Reshaping a two-helix minibinder against an N-acetyltransferase

A histidine near the end of a short helix was the most distinctive residue of this site, with side chains from both helices of the starting binder gathered around it. It belonged to our target, an N-acetyltransferase family protein from Chloroflexota, and the binder was a 65-residue minibinder. All structures and all effects on binding described here were computed, and none was measured.

The target sequence: MTSGSVRVHIRDATLCDLPAMTTIYADAVEHTLATLDTSTPTLESRTEWFHHHDDRHSVLVADMAGKVIGWASVSAWSDKGGYRDTAEASVYVAPEWHRQGIGKTLLTELASRAQSIGLHVLLARISTTNQTSLNMVRGIGFGDVGTMREVGHKFGKPVDVQVLQMLLDGQPDASHSR

The starting binder: DLEDLMEEFREEANREYREARRVARRNPNPESRKLLRELARAMLAEYEELQEEFERLAERLRRRR

In silico complex, binder last:
């Protein structure tokens, strides 16, 4: 790859994107701590997951010349009504496209859409060893909440998970906070 | 041409799927969920068949050199 410029279009995921999204997710499940899911995803399982995303819970893809090279989603944090405006963000990029800003582009657009739809808080849960993802989410405005120690287990060892959040309603006016 | 047909299929399938999903959410019951799953499975199967036909045609054109 000698191109210094990647032309990527961020758009809503469609049903027909699920095979490519499933392939990307399966790689993350099998080889990484980007998810603590340990079950091999199937197209059927990911289609069922997709059914649960309504118009307030965007699923986006990064499309490069008709090829899906990454995806991002917000999912409801909890069925309890008090959490209706809180969602968890997830981003996955095909391995050959890592470190080219695609994850940041996806997450930035995802957050913008979540704000326009009326969500208030995005949460992220990221393995403490995934410094690339931690730096990315902090760079777009996620703040640290805390570390959940050893809450996960994958590849035969415990996994510490950092919890981060971003408030989407804009920053409080300083005069208002007085 | 064939790329245009693939895009048209994706767009129409997406419109139909989103409408079925809205109906299933408005009237949540086992039948509406079953219909949504059946629709999604049929659309994905048809899309896969179209992709395979596209790939076979592209390969045949390369072999006619």
């Amino acid at each position: 790859m000698t191109s210094g410029s990647v032309r990527v279009h961020i758009r809503d995921a469609t049903l027909c994107d699920l095979p490519a999204m499933t392939t990307i997710y399966a790689d993350a499940v099998e080889h990484t701590l980007a998810t603590l899911d340990t079950s091999t995803p199937t197209l059927e399982s990911r289609t069922e997951w997709f059914h649960h995303h309504d118009d307030r819970h965007s699923v986006l893809v990064a499309d490069m010349a008709g090829k899906v090279i990454g995806w991002a989603s917000v999912s409801a944090w909890s069925d309890k009504g008090g959490y209706r405006d809180t969602a968890e963000a997830s981003v996955y990029v095909a391995p050959e496209w890592h470190r080219q800003g695609i994850g940041k582009t996806l997450l930035t657009e995802l957050a913008s859409r979540a704000q326009s739809i009326g969500l208030h808080v995005l949460l992220a849960r990221i393995s403490t060893t995934n410094q690339t993802s931690l730096n990315m989410v902090r760079g777009i405005g996620f703040g640290d909440v805390g570390t959940m120690r050893e809450v996960g287990h994958k590849f035969g060892k415990p996994v510490d998970v950092q919890v981060l959040q971003m408030l989407l309603d804009g920053q409080p006016d300083a005069s208002h906070s007085r | 041409d064939l790329e245009d047909l693939m895009e048209e299929f994706r767009e129409e399938a997406n419109r139909e799927y989103r409408e079925a999903r809205r109906v299933a959410r408005r009237n949540p019951n086992p039948e509406s969920r079953k219909l949504l799953r059946e629709l999604a499975r049929a659309m994905l199967a048809e899309y896969e068949e179209l992709q395979e036909e596209f790939e076979r045609l592209a390969e045949r054109l390369r072999r006619r050199r």

That histidine was H51. On one side of it lay the target's L15, C16, P19 and L43, a largely nonpolar patch. Around it were the target's acidic residues, E44 and E48 on the same helix and D54 and D55 in the following loop. Each variant was built on the best design so far, which we will call the reference, and compared with it. All substitutions were in the binder.

We began with N14Y, in the binder's first helix, where the asparagine rested against the target's loop residue T14. The predicted effect was strongly negative. The variant could not be placed reliably on the target, so there were no new contacts to read. Possibly a rigid aromatic ring was too bulky for the space beside this loop. The starting design remained the reference.

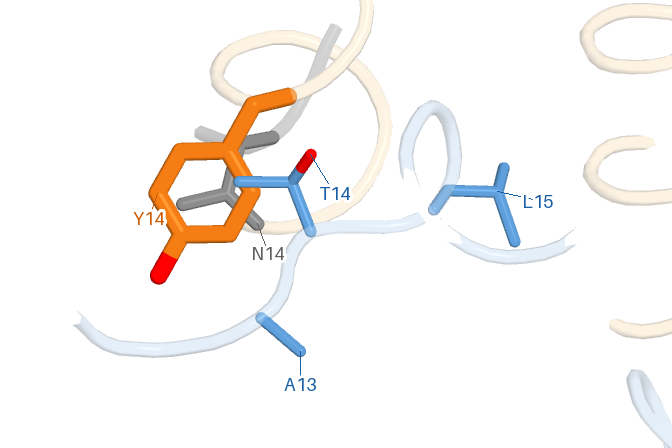
N14Y beside the target's A13, T14 and L15, with the old side chain in gray, the new one in orange and target residues in blue. Throughout, dashed lines are the polar contacts of just the one model drawn; the text follows the consensus of the predictions, so the two can differ.

R25M/L36K changed both helices. R25, in the first, lay against the target's D54, and L36, in the second, touched the target's H51. The modelled interface deteriorated badly, and no dependable binding arrangement emerged. The pair removed a positive charge near an aspartate and put one where a leucine had covered the histidine. Either could have been costly, and neither was kept.

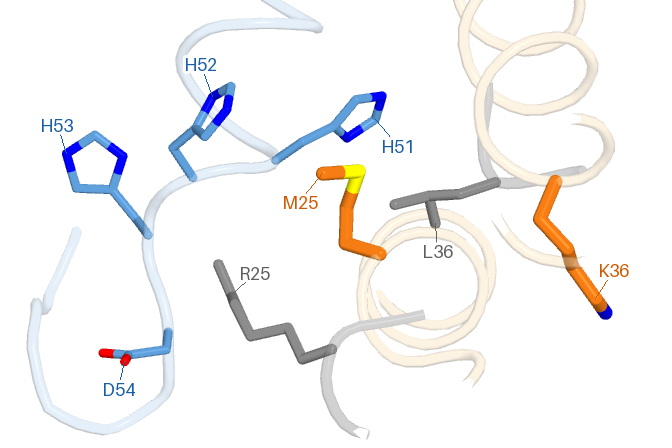
R25M/L36K laid onto the earlier design's pose, near the target's H51, H52, H53 and D54.

Next came Y47W, in the second helix, where the tyrosine leaned on the target's C16. This substitution was predicted to strengthen binding. The tryptophan kept that contact and added a hydrogen bond to the backbone of C16. An indole offers a broad nonpolar face with an NH donor on its edge, and it probably presented that donor better than tyrosine presented its hydroxyl. The variant became the reference.

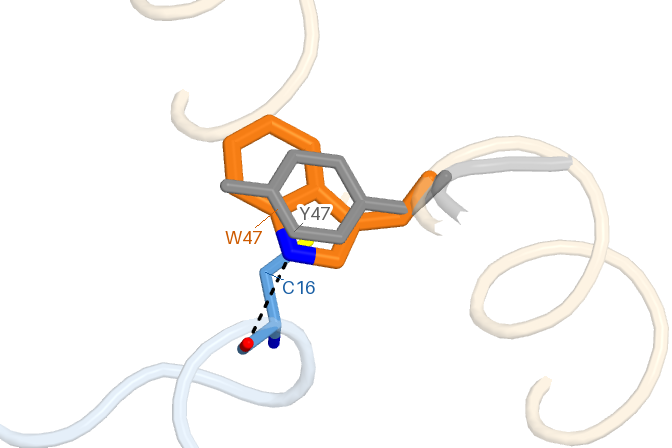
Y47W next to the target's C16.

L44I altered the shape of a second-helix side chain that sat among the target's L15, P19 and L43. The predicted effect was negative. Isoleucine still touched those residues and also reached the target's L18, but farther away the binder's R21 lost its hydrogen bond to the backbone of F50, and its R22 and R25 lost salt bridges to D55 and D54. Isoleucine branches closer to the backbone than leucine does, so it may have shifted the way the whole binder sat. Leucine stayed.

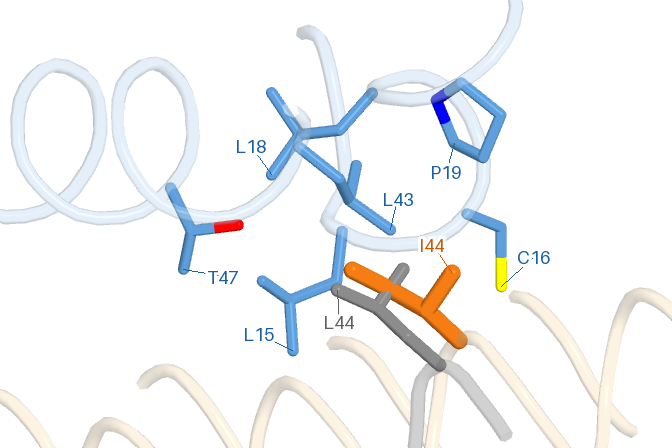
L44I among the target's L15, C16, L18, P19, L43 and T47.

D4E lengthened an acidic side chain early in the first helix, one with no lasting contact with the target. The modelled interface was essentially unchanged. Glutamate made no lasting contact either, as one might expect for a conservative change away from the site, and the reference stood.

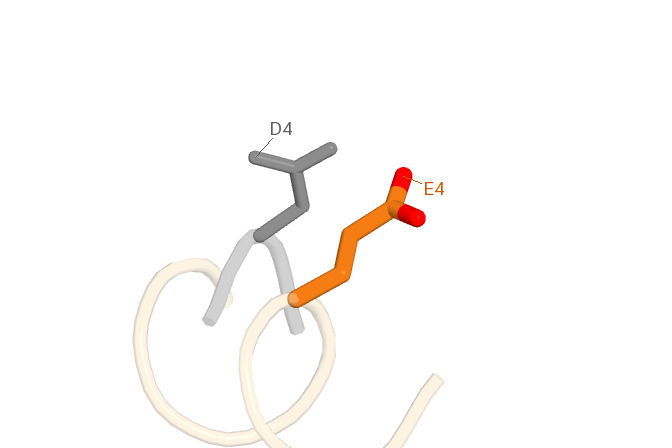
D4E, with no target residue near enough to be drawn.

With N14Q we returned to the asparagine that rested on the target's T14. Predicted binding stayed about the same. Glutamine preserved the contact and formed a hydrogen bond to the backbone of the target's L15. The position evidently had room for a slightly longer, flexible amide, but a new hydrogen bond need not bring a net gain, since polar groups give up water to form it. The substitution was not adopted.

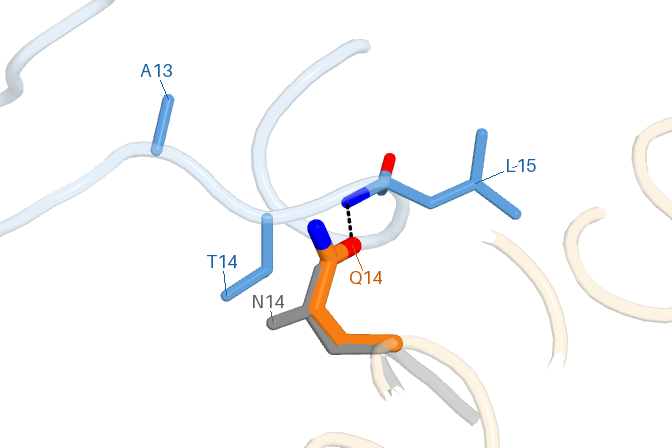
N14Q beside the target's A13, T14 and L15.

Y17K replaced a first-helix tyrosine that touched the target's L15, F50 and H51 and was hydrogen-bonded to H51. It was predicted to weaken binding severely, leaving the binder without a well-defined position. The tyrosine had joined the nonpolar patch to the histidine, and a thin, charged lysine was probably unable to fill that space. Y17 was retained.

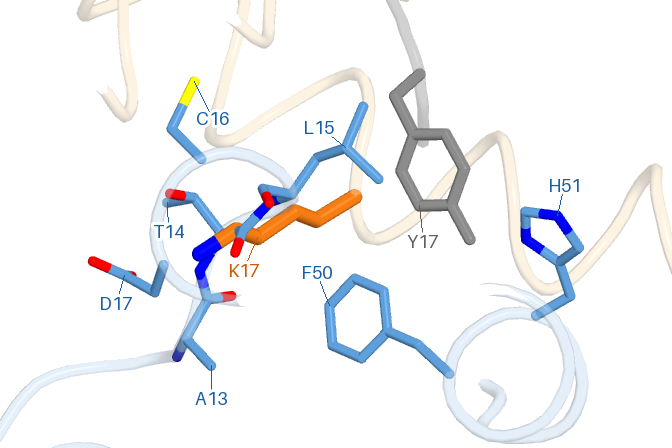
Y17K laid onto the earlier design's pose, with nearby target residues including L15, F50 and H51.

Y17R offered arginine in place of the same tyrosine and its contacts with the target's L15, F50 and H51. Here too the modelled interface deteriorated sharply, and no reliable complex was obtained. Arginine has a flat end that can stack and donate hydrogen bonds, yet that did not suffice. With the lysine result, this suggested a need for a neutral ring rather than a charged chain. The reference was unchanged.

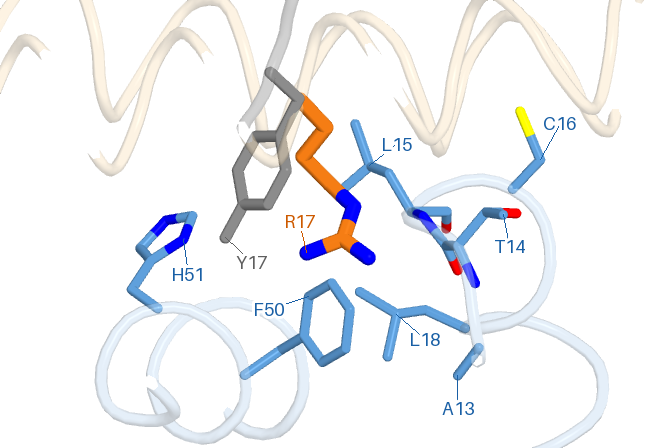
Y17R laid onto the earlier design's pose, with nearby target residues including L15, F50 and H51.

E48L concerned the binder's own E48, a second-helix glutamate that made no steady contact with the target. The predicted effect was positive. The new leucine settled against the target's P19, next to the area already covered by the binder's L44. A proline ring presents a hydrocarbon surface, and leucine likely extended the nonpolar interface over it in a way glutamate could not. The reference now carried Y47W/E48L.

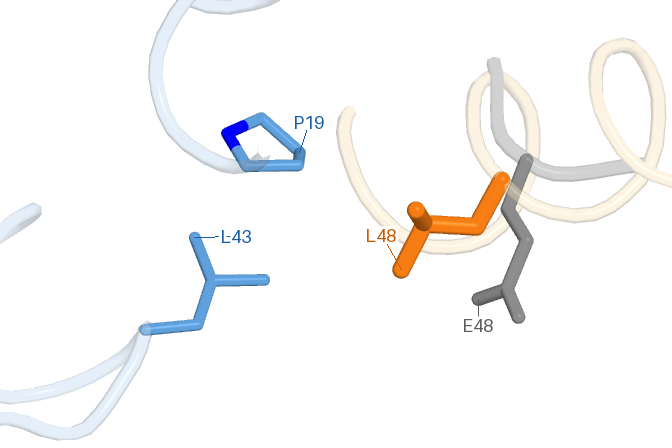
E48L near the target's P19 and L43.

In L36D/L44Y, both substitutions fell in the second helix. L36 touched the target's H51, while L44 in this reference contacted the target's L15, P19, L43 and T47. Binding was predicted to weaken greatly, and the variant found no trustworthy placement. Aspartate would have removed nonpolar cover from the histidine, and tyrosine may have crowded the space that leucine filled. Their effects could not be separated, and both leucines stayed.

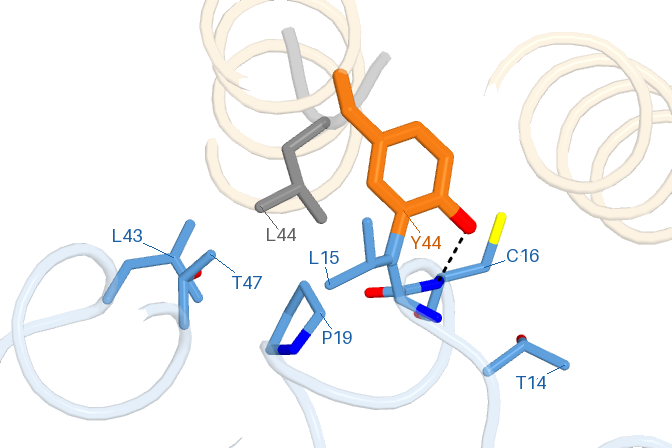
The L44Y substitution among the target's T14, L15, C16, P19, L43 and T47.

R10E/L44F paired a charge reversal with an aromatic ring. R10, in the first helix, lay against the target's C16 and close to the like-charged R11, and L44 occupied its patch of L15, P19, L43 and T47. The predicted effect was heavily negative, with no credible bound arrangement. Any relief of repulsion from R11 was not enough to rescue the pair. Phenylalanine may have fitted poorly, consistent with the other replacements of L44, but the loss of R10 could also have mattered. We kept the reference.

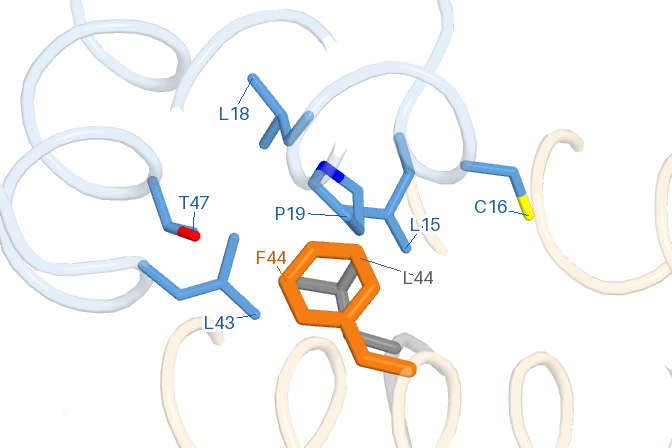
The L44F substitution among the target's L15, C16, L18, P19, L43 and T47.

Then came R18M/S32N. The binder's R18, in the first helix, formed a salt bridge with the target's D55, whereas S32, in the second, had no regular partner on the target. The modelled interface improved. Neither new residue made a persistent contact and the salt bridge was gone, so the contacts did not explain the gain, and neither substitution could be credited alone. Both were carried into the reference.

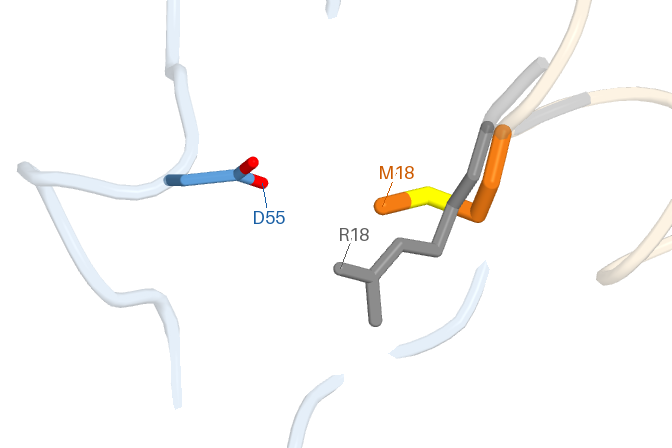
The R18M substitution near the target's D55.

On this background N14Q was tried again, the asparagine still lying against the target's T14. The predicted effect was neutral. Glutamine touched T14 and bonded to the backbone of L15 as before, and further hydrogen bonds appeared from the binder's R10 to the target's T14 and from its R25 to the backbone of H53. Such exposed bonds were perhaps worth little in competition with water. Asparagine stayed in place.

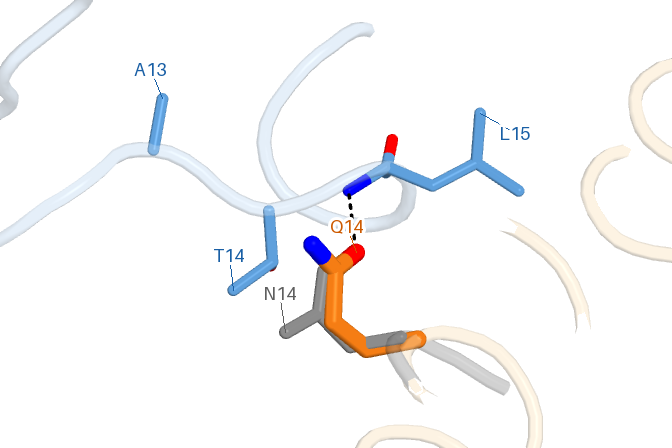
N14Q on the updated reference, beside the target's A13, T14 and L15.

R37L replaced a second-helix arginine that formed a salt bridge with the target's E48. This was predicted to weaken binding. The leucine lay against the target's E48 and H51, the binder's R33 took up a salt bridge with E48, and its R25 gained hydrogen bonds to the backbone of H51 and H53. Meanwhile the binder's L44 lost touch with the target's T47. The rearranged contacts apparently did not make up for the original charge pair and fit, so R37 was kept.

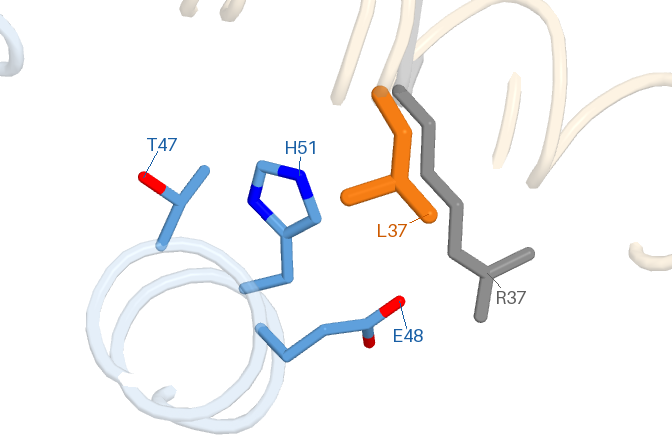
R37L beside the target's T47, E48 and H51.

Y17R/R37N combined substitutions at the tyrosine that met the target's L15, F50 and H51 and at the arginine paired with the target's E48. The modelled interface deteriorated drastically, and the binder's position became uncertain. Y17R alone had done much the same on an earlier reference, so it could account for the result, and little could be learned about asparagine at position 37. The variant was set aside.

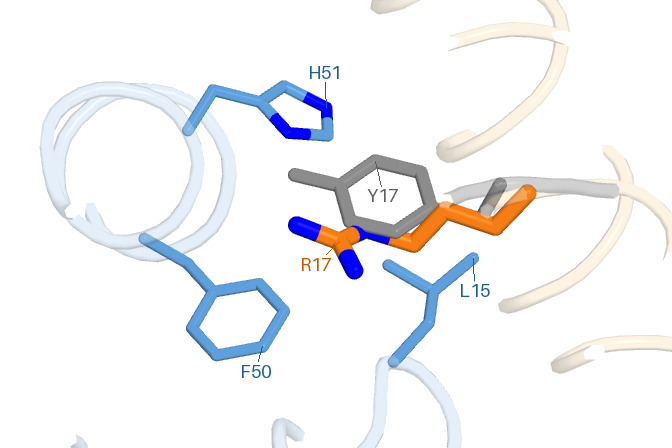
The Y17R substitution facing the target's L15, F50 and H51.

Y17V/R37D put a small nonpolar residue in place of the tyrosine beside the target's L15, F50 and H51, and an acid in place of the arginine bridging to the target's E48. The predicted effect was large and negative. Valine only grazed L15 and H51, and aspartate made just a faint contact with H51. Valine was probably too short and had no hydroxyl to offer, while aspartate brought negative charge toward a glutamate. The share of each was unknown, and the reference held.

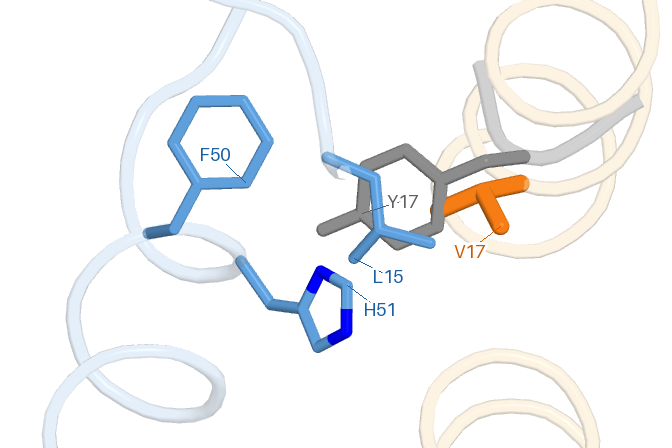
The Y17V substitution facing the target's L15, F50 and H51.

The best design was therefore the one carrying R18M/S32N/Y47W/E48L. Its modelled interface was well defined and much improved over the start.

Its sequence: DLEDLMEEFREEANREYMEARRVARRNPNPENRKLLRELARAMLAEWLELQEEFERLAERLRRRR

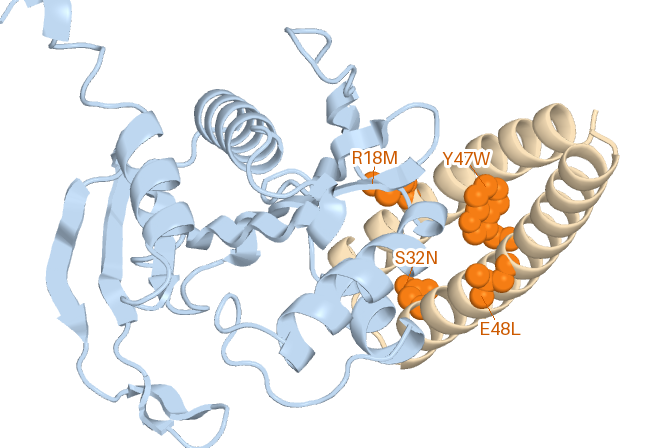
The whole final complex, with the target in pale blue, the binder in pale orange and the side chains that differ from the start as orange spheres.

So what did this target want from a binder? The predictions favored a tyrosine at binder position 17, covering the target's L15 and F50 and hydrogen-bonding to H51. They favored leucine at 44 in the nonpolar patch, another leucine at 48 over P19, and tryptophan at 47 bonding to the backbone of C16. Arginine was preferred to leucine at 37, opposite the target's E48. The binder's L36 against H51, R21 on the nearby backbone, and R25 and R41 paired with D54 and E44 completed the modelled interface, though none was tested alone.

The predictions argued against a positively charged residue at 17, a tyrosine at 14, where either amide served, and isoleucine at 44. Aromatic rings at 44, charges at 36 and valine at 17 were also disfavored, but only in combination with other substitutions. Overall, they favored closely fitting nonpolar side chains across the patch and a ring beside the histidine, while extra hydrogen bonds at the rim brought no evident advantage.